The surface in play is a patch of strands and loops where oily and aromatic side chains mingle with a few charged ones. It belongs to TRNase Z TRZ1-like, a protein from the flowering plant group Pentapetalae, and our sequence may be just one domain of it. Every structure and binding effect here is computed, and none is measured.

The target: MSSRARLVLGYVVYSVKQKLKQEYAGLSGREIRDLRLSGVEGRQIFVVAVTNTITVPEIAFTGDTMSDFIADSDNVDVLRAKILILESTFINDTVTVEDAKEYGHTHLSEIVGYADKFQNKAILLIHFSARHKREEIEAAVSALEPPLSGRVFALTQGF

The starting 79-residue minibinder: DDDDDDSSSFTVILSNEGGNPSLTIKSDDGETLEFPNEKAAKKAVKKYRKENGIDDDEEVVMTMSLFELAMFLVKYPSQ

Here is the predicted structure of the unmutated complex.
Amino acid sequence: MSSRARLVLGYVVYSVKQKLKQEYAGLSGREIRDLRLSGVEGRQIFVVAVTNTITVPEIAFTGDTMSDFIADSDNVDVLRAKILILESTFINDTVTVEDAKEYGHTHLSEIVGYADKFQNKAILLIHFSARHKREEIEAAVSALEPPLSGRVFALTQGF
Amino acid sequence: DDDDDDSSSFTVILSNEGGNPSLTIKSDDGETLEFPNEKAAKKAVKKYRKENGIDDDEEVVMTMSLFELAMFLVKYPSQ
Repeated sequence: MSSRARLVLGYVVYSVKQKLKQEYAGLSGREIRDLRLSGVEGRQIFVVAVTNTITVPEIAFTGDTMSDFIADSDNVDVLRAKILILESTFINDTVTVEDAKEYGHTHLSEIVGYADKFQNKAILLIHFSARHKREEIEAAVSALEPPLSGRVFALTQGF
Repeated sequence: DDDDDDSSSFTVILSNEGGNPSLTIKSDDGETLEFPNEKAAKKAVKKYRKENGIDDDEEVVMTMSLFELAMFLVKYPSQ
């Protein structure tokens, strides 16, 4: 199925880490070293890999996009990044969700409707429409309920 | 396993060597995180220095939590 969704600008910042394989948890540093070296046998050299390489999504930025990215399985890392920077151009009934989608922007009620999908530790909302007053934005965010309450922050610098 | 790095810190370095502003972010284990937009990084360095009255030849080194880093990235290289 083809979609009209547009992702204009977005990225995920990752940390790349080495984590000891679970099967070797509890071994001493010497035991790990000895295990790594045990791969030399005869004239063949085997490298015993004792760690897995893991990528940790730290910060995700979705850019100027519609809410459709939330349902897309290709965007799991966006929803599990420790911090998500997410635009929420429209925050109340002055613009409908349908109109926000036509404009290519996200409405706060869509974020609320997908609240269970966000595994992020913090969500920073940005890019509010100039039609909204700072007080309206702050009130809308303060009114959020679990599981979003306490995790969502409106960045209103310049309003 | 579920290693929780809630206390992770990041080192943010603003440099202006040879009049070429740059932004470097390092994790607490020394890995450099690459900021994906060089033009935005240069604008952020210039803006930060101007707002804080920092001479062009000074290197700025800051330690930030993950949350502080995200807010910095929104404020400065948000173009």

Every replacement is in the binder, and each mutant is compared with the baseline, the best design so far. We begin with a baseline that has no reliable predicted position on the target.

## Mutant 1

Q: Before I order Glu31Ile with Phe35Tyr, tell me: does the pair hurt binding?

A: No, the prediction is essentially neutral. These loop replacements remove a charge and add a hydroxyl, but the binder still finds no convincing placement. The baseline stays.

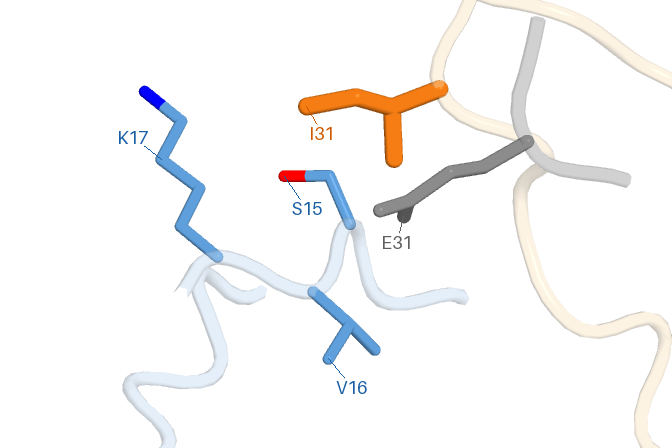
Glu31Ile with target Ser15, Val16 and Lys17, showing the old side chain in gray, the new in orange and the target's residues in blue. Only one of the repeated predictions is pictured each time, with dashes for its possible hydrogen bonds; the description keeps to bonds found in a majority of the models.

## Mutant 2

Q: Would Leu73Tyr with Lys75Asn compromise the binder's hold?

A: Yes, the predicted hold weakens. The second helix gains an aromatic ring and loses a positive charge, but there are no trustworthy contacts to explain the drop.

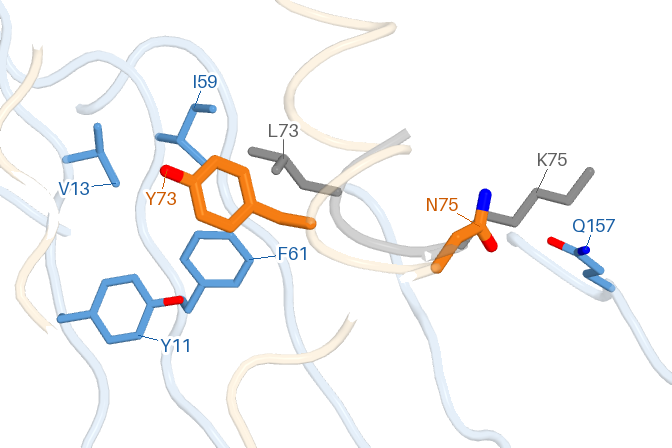
Leu73Tyr and Lys75Asn with target Tyr11, Val13, Ile59 and Phe61.

## Mutant 3

Q: What is your verdict on Leu66Tyr with Phe67Leu: help, hindrance or neither?

A: A predicted hindrance. The pair effectively shifts an aromatic ring one place along the second helix, and the docking remains uncertain.

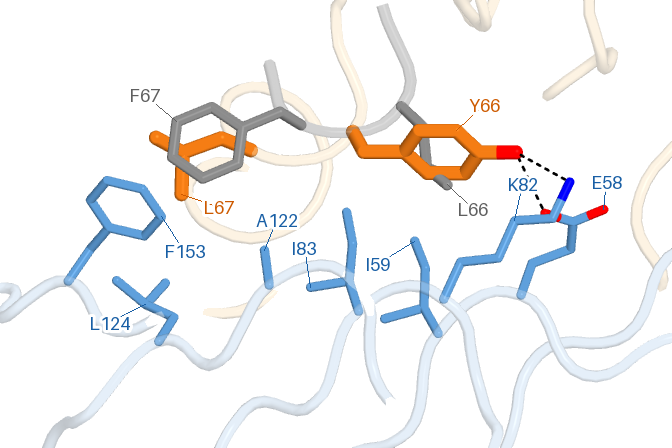
Leu66Tyr and Phe67Leu with target Ile59, Lys82, Ile83 and Phe153.

## Mutant 4

Q: Before I order Asp6Asn with Leu66Tyr, will binding suffer?

A: Yes, it is predicted to. Asn6 removes a charge from the acidic opening loop. Tyr66 now features in two setbacks, which makes it a suspect, though it never appears alone.

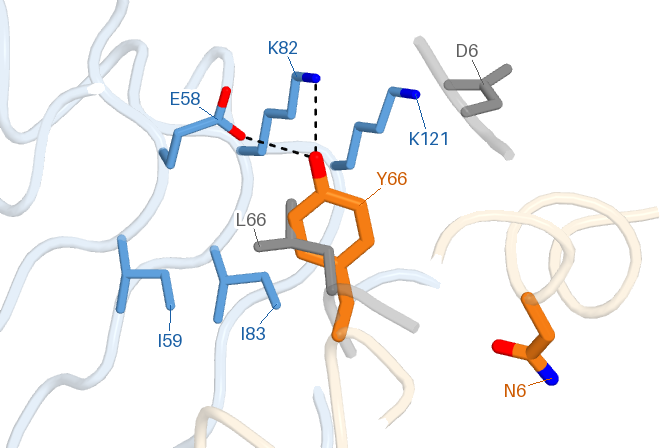
Asp6Asn and Leu66Tyr with target Glu58, Ile59, Lys82 and Ile83.

## Mutant 5

Q: Is Asp1Lys with Pro36Ile likely to loosen the hold?

A: Yes, the modelled hold slips. One replacement reverses the first residue's charge, and the other swaps a rigid loop proline for a branched, oily side chain. No dependable pose shows which matters.

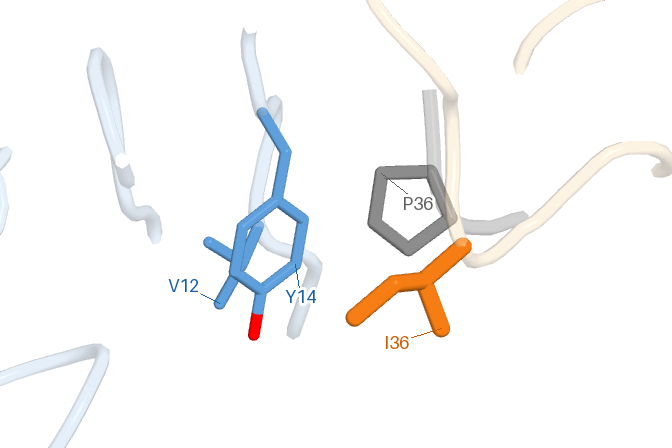
Pro36Ile with target Val12 and Tyr14, the old binder overlaid on the new pose.

## Mutant 6

Q: Could you call Phe67Leu with Leu69Asp: help, hindrance or neither?

A: A hindrance, by prediction. The second helix loses hydrophobic bulk and gains an aspartate, which helices generally disfavor. That may be the cost, but the placement is too doubtful to tell.

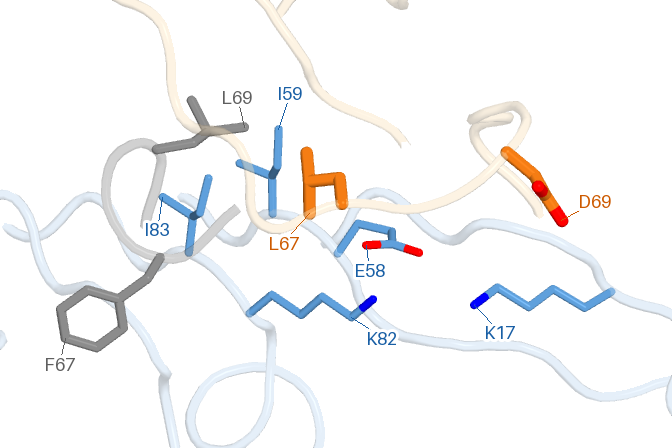
Phe67Leu and Leu69Asp with target Glu58, Ile59 and Ile83, the old binder overlaid on the new pose.

## Mutant 7

Q: Before Leu66Lys and Ala70Asn go on the order sheet, do they hurt?

A: Yes, predicted binding suffers. Two nonpolar positions on the second helix turn polar, again without a credible pose to explain the result.

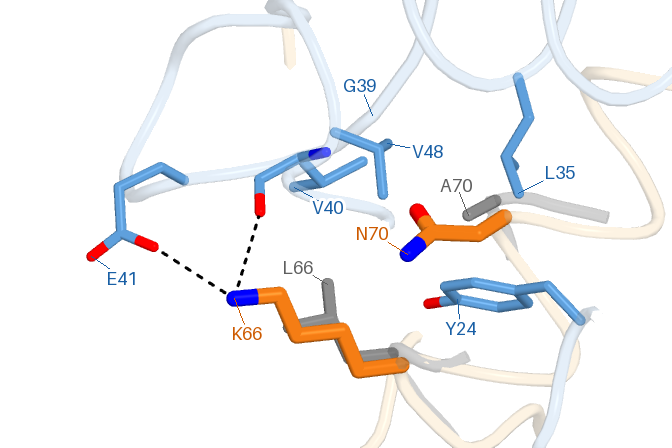
Leu66Lys and Ala70Asn with target Tyr24, Leu35 and Val40, the old binder overlaid on the new pose.

## Mutant 8

Q: Would Asp5Pro with Glu31Asp weaken the grip?

A: Unlikely; the computed grip stays about the same. Stiffening one loop and shortening an acidic side chain in another leaves the docking unresolved. Neither replacement is kept.

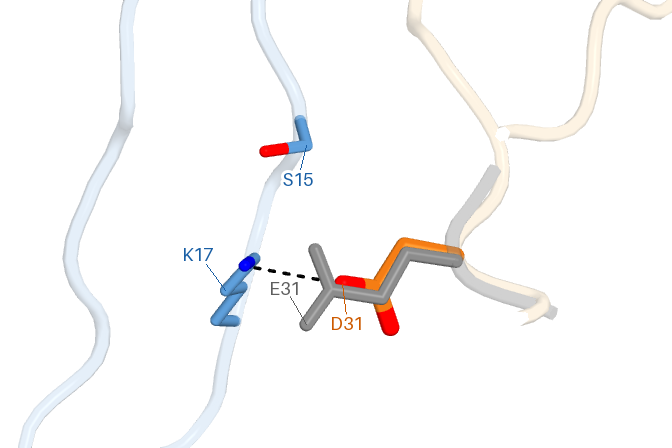
Glu31Asp with target Ser15 and Lys17, the old binder overlaid on the new pose.

## Mutant 9

Q: And your verdict on Asp5Asn with Ala70Asp?

A: A predicted hindrance. The opening loop loses a charge and the second helix gains one. Both polar replacements of Ala70 accompany setbacks, hinting that it prefers to stay nonpolar, though no reliable contacts confirm this.

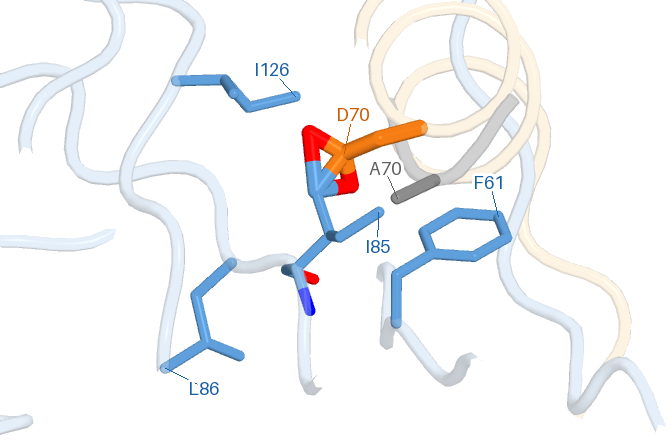
Ala70Asp with target Phe61, Ile85 and Ile126, the old binder overlaid on the new pose.

## Mutant 10

Q: Before I order Val74Thr, does it hurt binding?

A: No, it is predicted to be about neutral. Threonine keeps valine's shape on the second helix while trading a methyl for a hydroxyl. The pose stays uncertain, and the starting design remains the baseline.

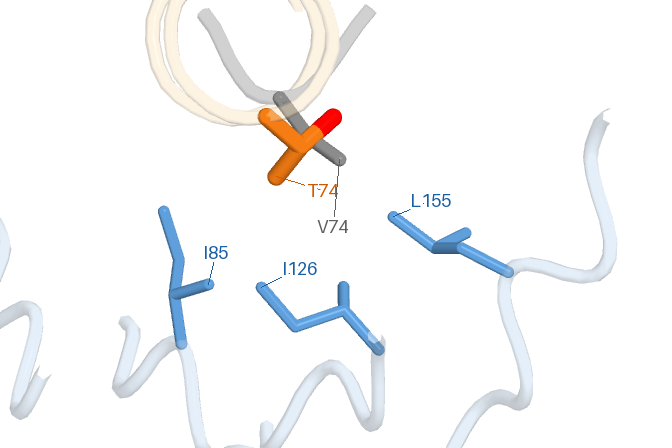
Val74Thr with target Ile85, Ile126 and Leu155.

## Mutant 11

Q: Would Pro36Asp compromise the hold on the target?

A: Unlikely; the predicted hold tightens, and this becomes the baseline. A confident pose appears, with the binder's Asp36 resting against target Tyr11 and Val12 and hydrogen bonding to the backbone of that valine.

Proline lacks a backbone NH and restricts a loop's shape, so replacing it may help the loop lie along the target's strand. Since the mutant carrying Ile36 fared worse, aspartate's ability to accept hydrogen bonds may matter too.

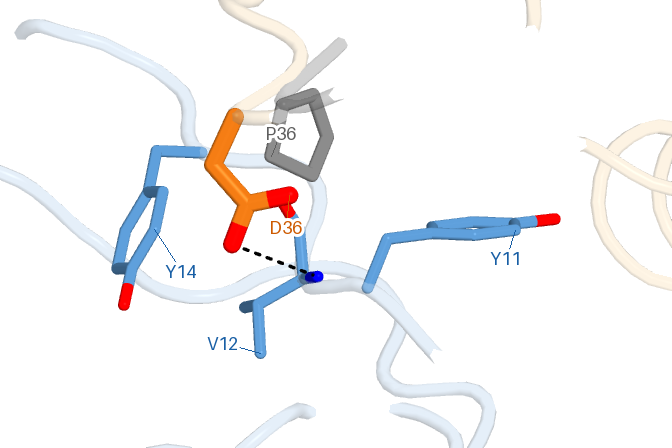
Pro36Asp with target Tyr11, Val12 and Tyr14, the old binder overlaid on the new pose.

## Mutant 12

Q: Is Phe35Leu with Phe67Lys a help, a hindrance or neither?

A: A large predicted hindrance. In the baseline, the binder's loop residue Phe35 nestles against target Tyr11 and Val13, while Phe67 on its second helix touches target Leu124. With both rings gone, the pose is no longer reliable. Lost hydrophobic packing is the likely cause, though the blame cannot be divided.

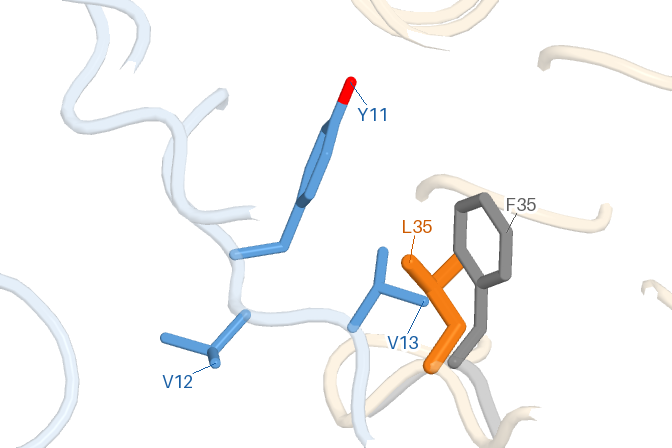
Phe35Leu with target Tyr11, Val12 and Val13.

## Mutant 13

Q: Before I order Leu66Arg with Val74Ala, will they hurt binding?

A: No, they are predicted to help, and both join the baseline. On the second helix, Arg66 keeps leucine's contacts with target Ile59, Lys82 and Ile83 and adds a salt bridge to target Glu58. Its long stem can pack while its tip pairs with the acid, which may outweigh the like charge of nearby Lys82. The earlier Lys66 mutant, with a different partner replacement and baseline, suggests that positive charge is no guarantee.

Ala74 still touches target Ile85, as valine did. The binder's Ala70 now reaches Ile85 too and its Phe10 meets target Glu58, while its Phe67 leaves target Leu124. Neither replacement can claim the gain alone.

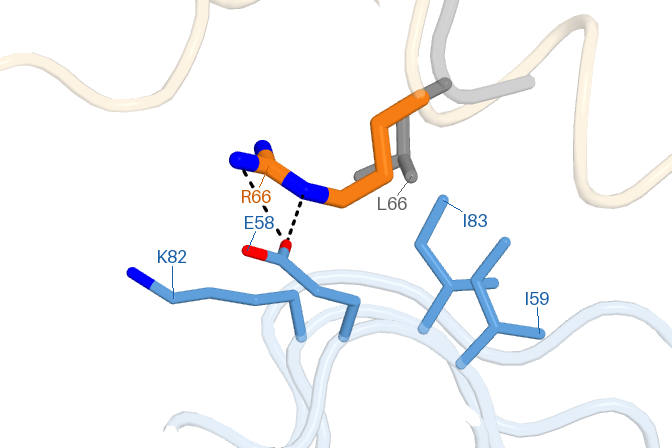
Leu66Arg with target Glu58, Ile59, Lys82 and Ile83.

## Mutant 14

Q: Would Glu31Ser loosen the binder's hold?

A: Unlikely; the modelled hold hardly changes, so the baseline stays. In its loop, Glu31 only grazes target Val16, and serine merely brushes Val16 and Ser15. The binder's Leu33 picks up a contact with target Glu58, to no evident benefit. Position 31 seems too peripheral to matter much.

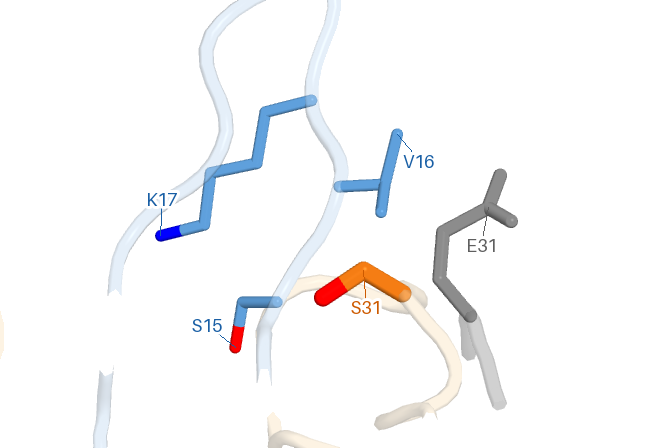
Glu31Ser with target Ser15, Val16 and Lys17.

## Mutant 15

Q: Could you give me a verdict on Glu34Tyr with Pro77Ala?

A: A large predicted help, and both enter the baseline. In the loop, Tyr34 keeps glutamate's backbone hydrogen bond with target Tyr14 and now also packs against that aromatic residue.

At the end of the second helix, Pro77 touched target Phe61, whereas Ala77 meets target Tyr11. The binder's Ser78 takes over Phe61, hydrogen bonds to target Tyr11 and uses its backbone to bond with target His127. Removing proline may let the helix end settle better. The binder's Phe10 and Ala70 give up their contacts with target Glu58 and Ile85, respectively. The credit belongs to the pair.

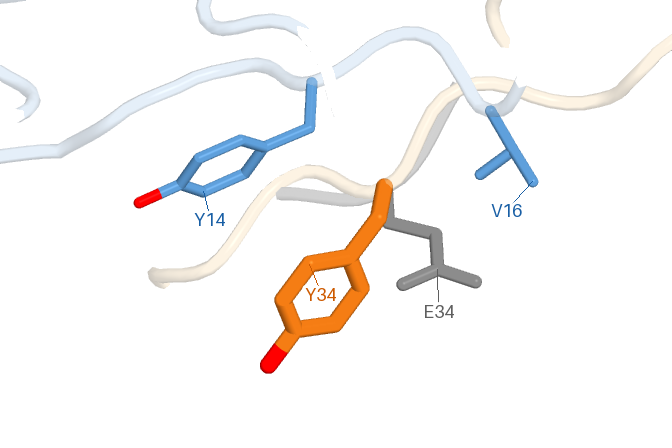
Glu34Tyr with target Tyr14 and Val16.

## Mutant 16

Q: Before I order Leu33Glu with Arg66Asp, do they hurt?

A: Yes, predicted binding suffers badly, and neither is kept. The binder's loop residue Leu33 lay across target Val13, Tyr14 and Ser15. Glutamate retains only Ser15, adding hydrogen bonds there but bringing its charge close to target Glu58. Asp66 forms a salt bridge with target Lys82 and still touches target Ile83, but loses target Ile59 and the bridge to Glu58.

The binder's Glu31 and Thr32 gain contacts with target Lys17 and Val16, while its Phe67 loses target Ile83 and its Ser78 loses target His127. The new polar contacts apparently cannot repay the lost packing and the repulsion.

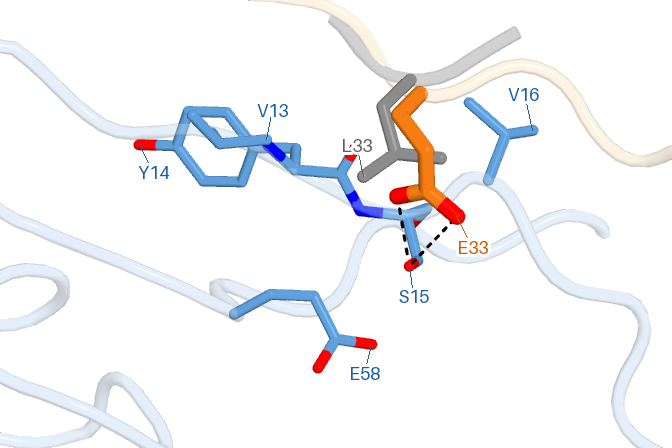
Leu33Glu with target Val13, Tyr14, Ser15 and Glu58.

## Mutant 17

Q: Would Leu33Glu with Leu73Gln compromise the hold?

A: Yes, severely in the prediction, so the baseline stays. This time the binder's Glu33 touches only target Val13. On the second helix, Leu73 spanned target Tyr11 and Ile59, while glutamine keeps just Tyr11. The binder's Phe10 regains target Glu58, but its Asp36 loses target Tyr14 and its Phe67 loses target Phe153.

Both Glu33 mutants shed packing, suggesting that this spot prefers a hydrophobic side chain, though each carries a second replacement.

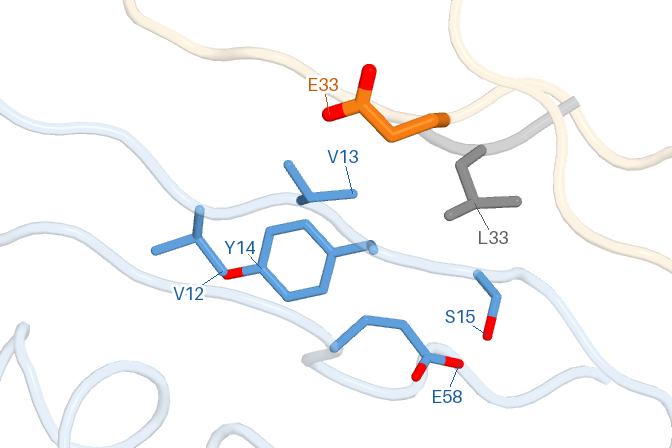
Leu33Glu with target Val12, Val13, Tyr14, Ser15 and Glu58.

## What the target wants

The best design is mutant 15, carrying Glu34Tyr, Pro36Asp, Leu66Arg, Val74Ala and Pro77Ala. It has a confidently modelled interface and is predicted to bind far better than the start.

Its sequence: DDDDDDSSSFTVILSNEGGNPSLTIKSDDGETLYFDNEKAAKKAVKKYRKENGIDDDEEVVMTMSRFELAMFLAKYASQ

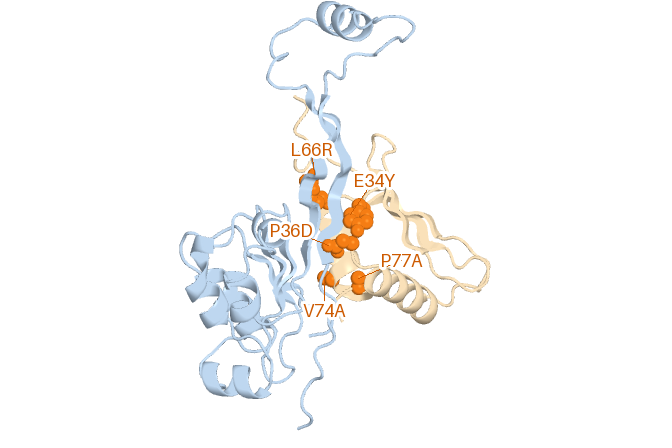
The final complex, with the target pale blue, the binder pale orange and side chains that differ from the start as orange spheres.

The predictions favor a binder loop running along the target's strand from Tyr11 to Ser15. That loop does best with hydrophobic Leu33 and Phe35, aromatic Tyr34 against target Tyr14, and Asp36 hydrogen bonding to target Val12. Binder Asn37 adds a bond to the backbone of target Gly10.

On the second helix, they favor a nonpolar face of Phe67, Leu69, Ala70, Leu73 and Ala74, covering target Ile59, Ile83, Ile85 and Phe153. Beside it, the binder's long Arg66 reaches target Glu58, while small Ala77 and hydrogen-bonding Ser78 meet target Tyr11.

Binder position 31 looks tolerant. The predictions argue against proline at 36 and, more tentatively because those replacements came in pairs, against proline at 77, acids at 33 or 66, losing the rings at 35 and 67, and polar side chains at 69, 70 or 73.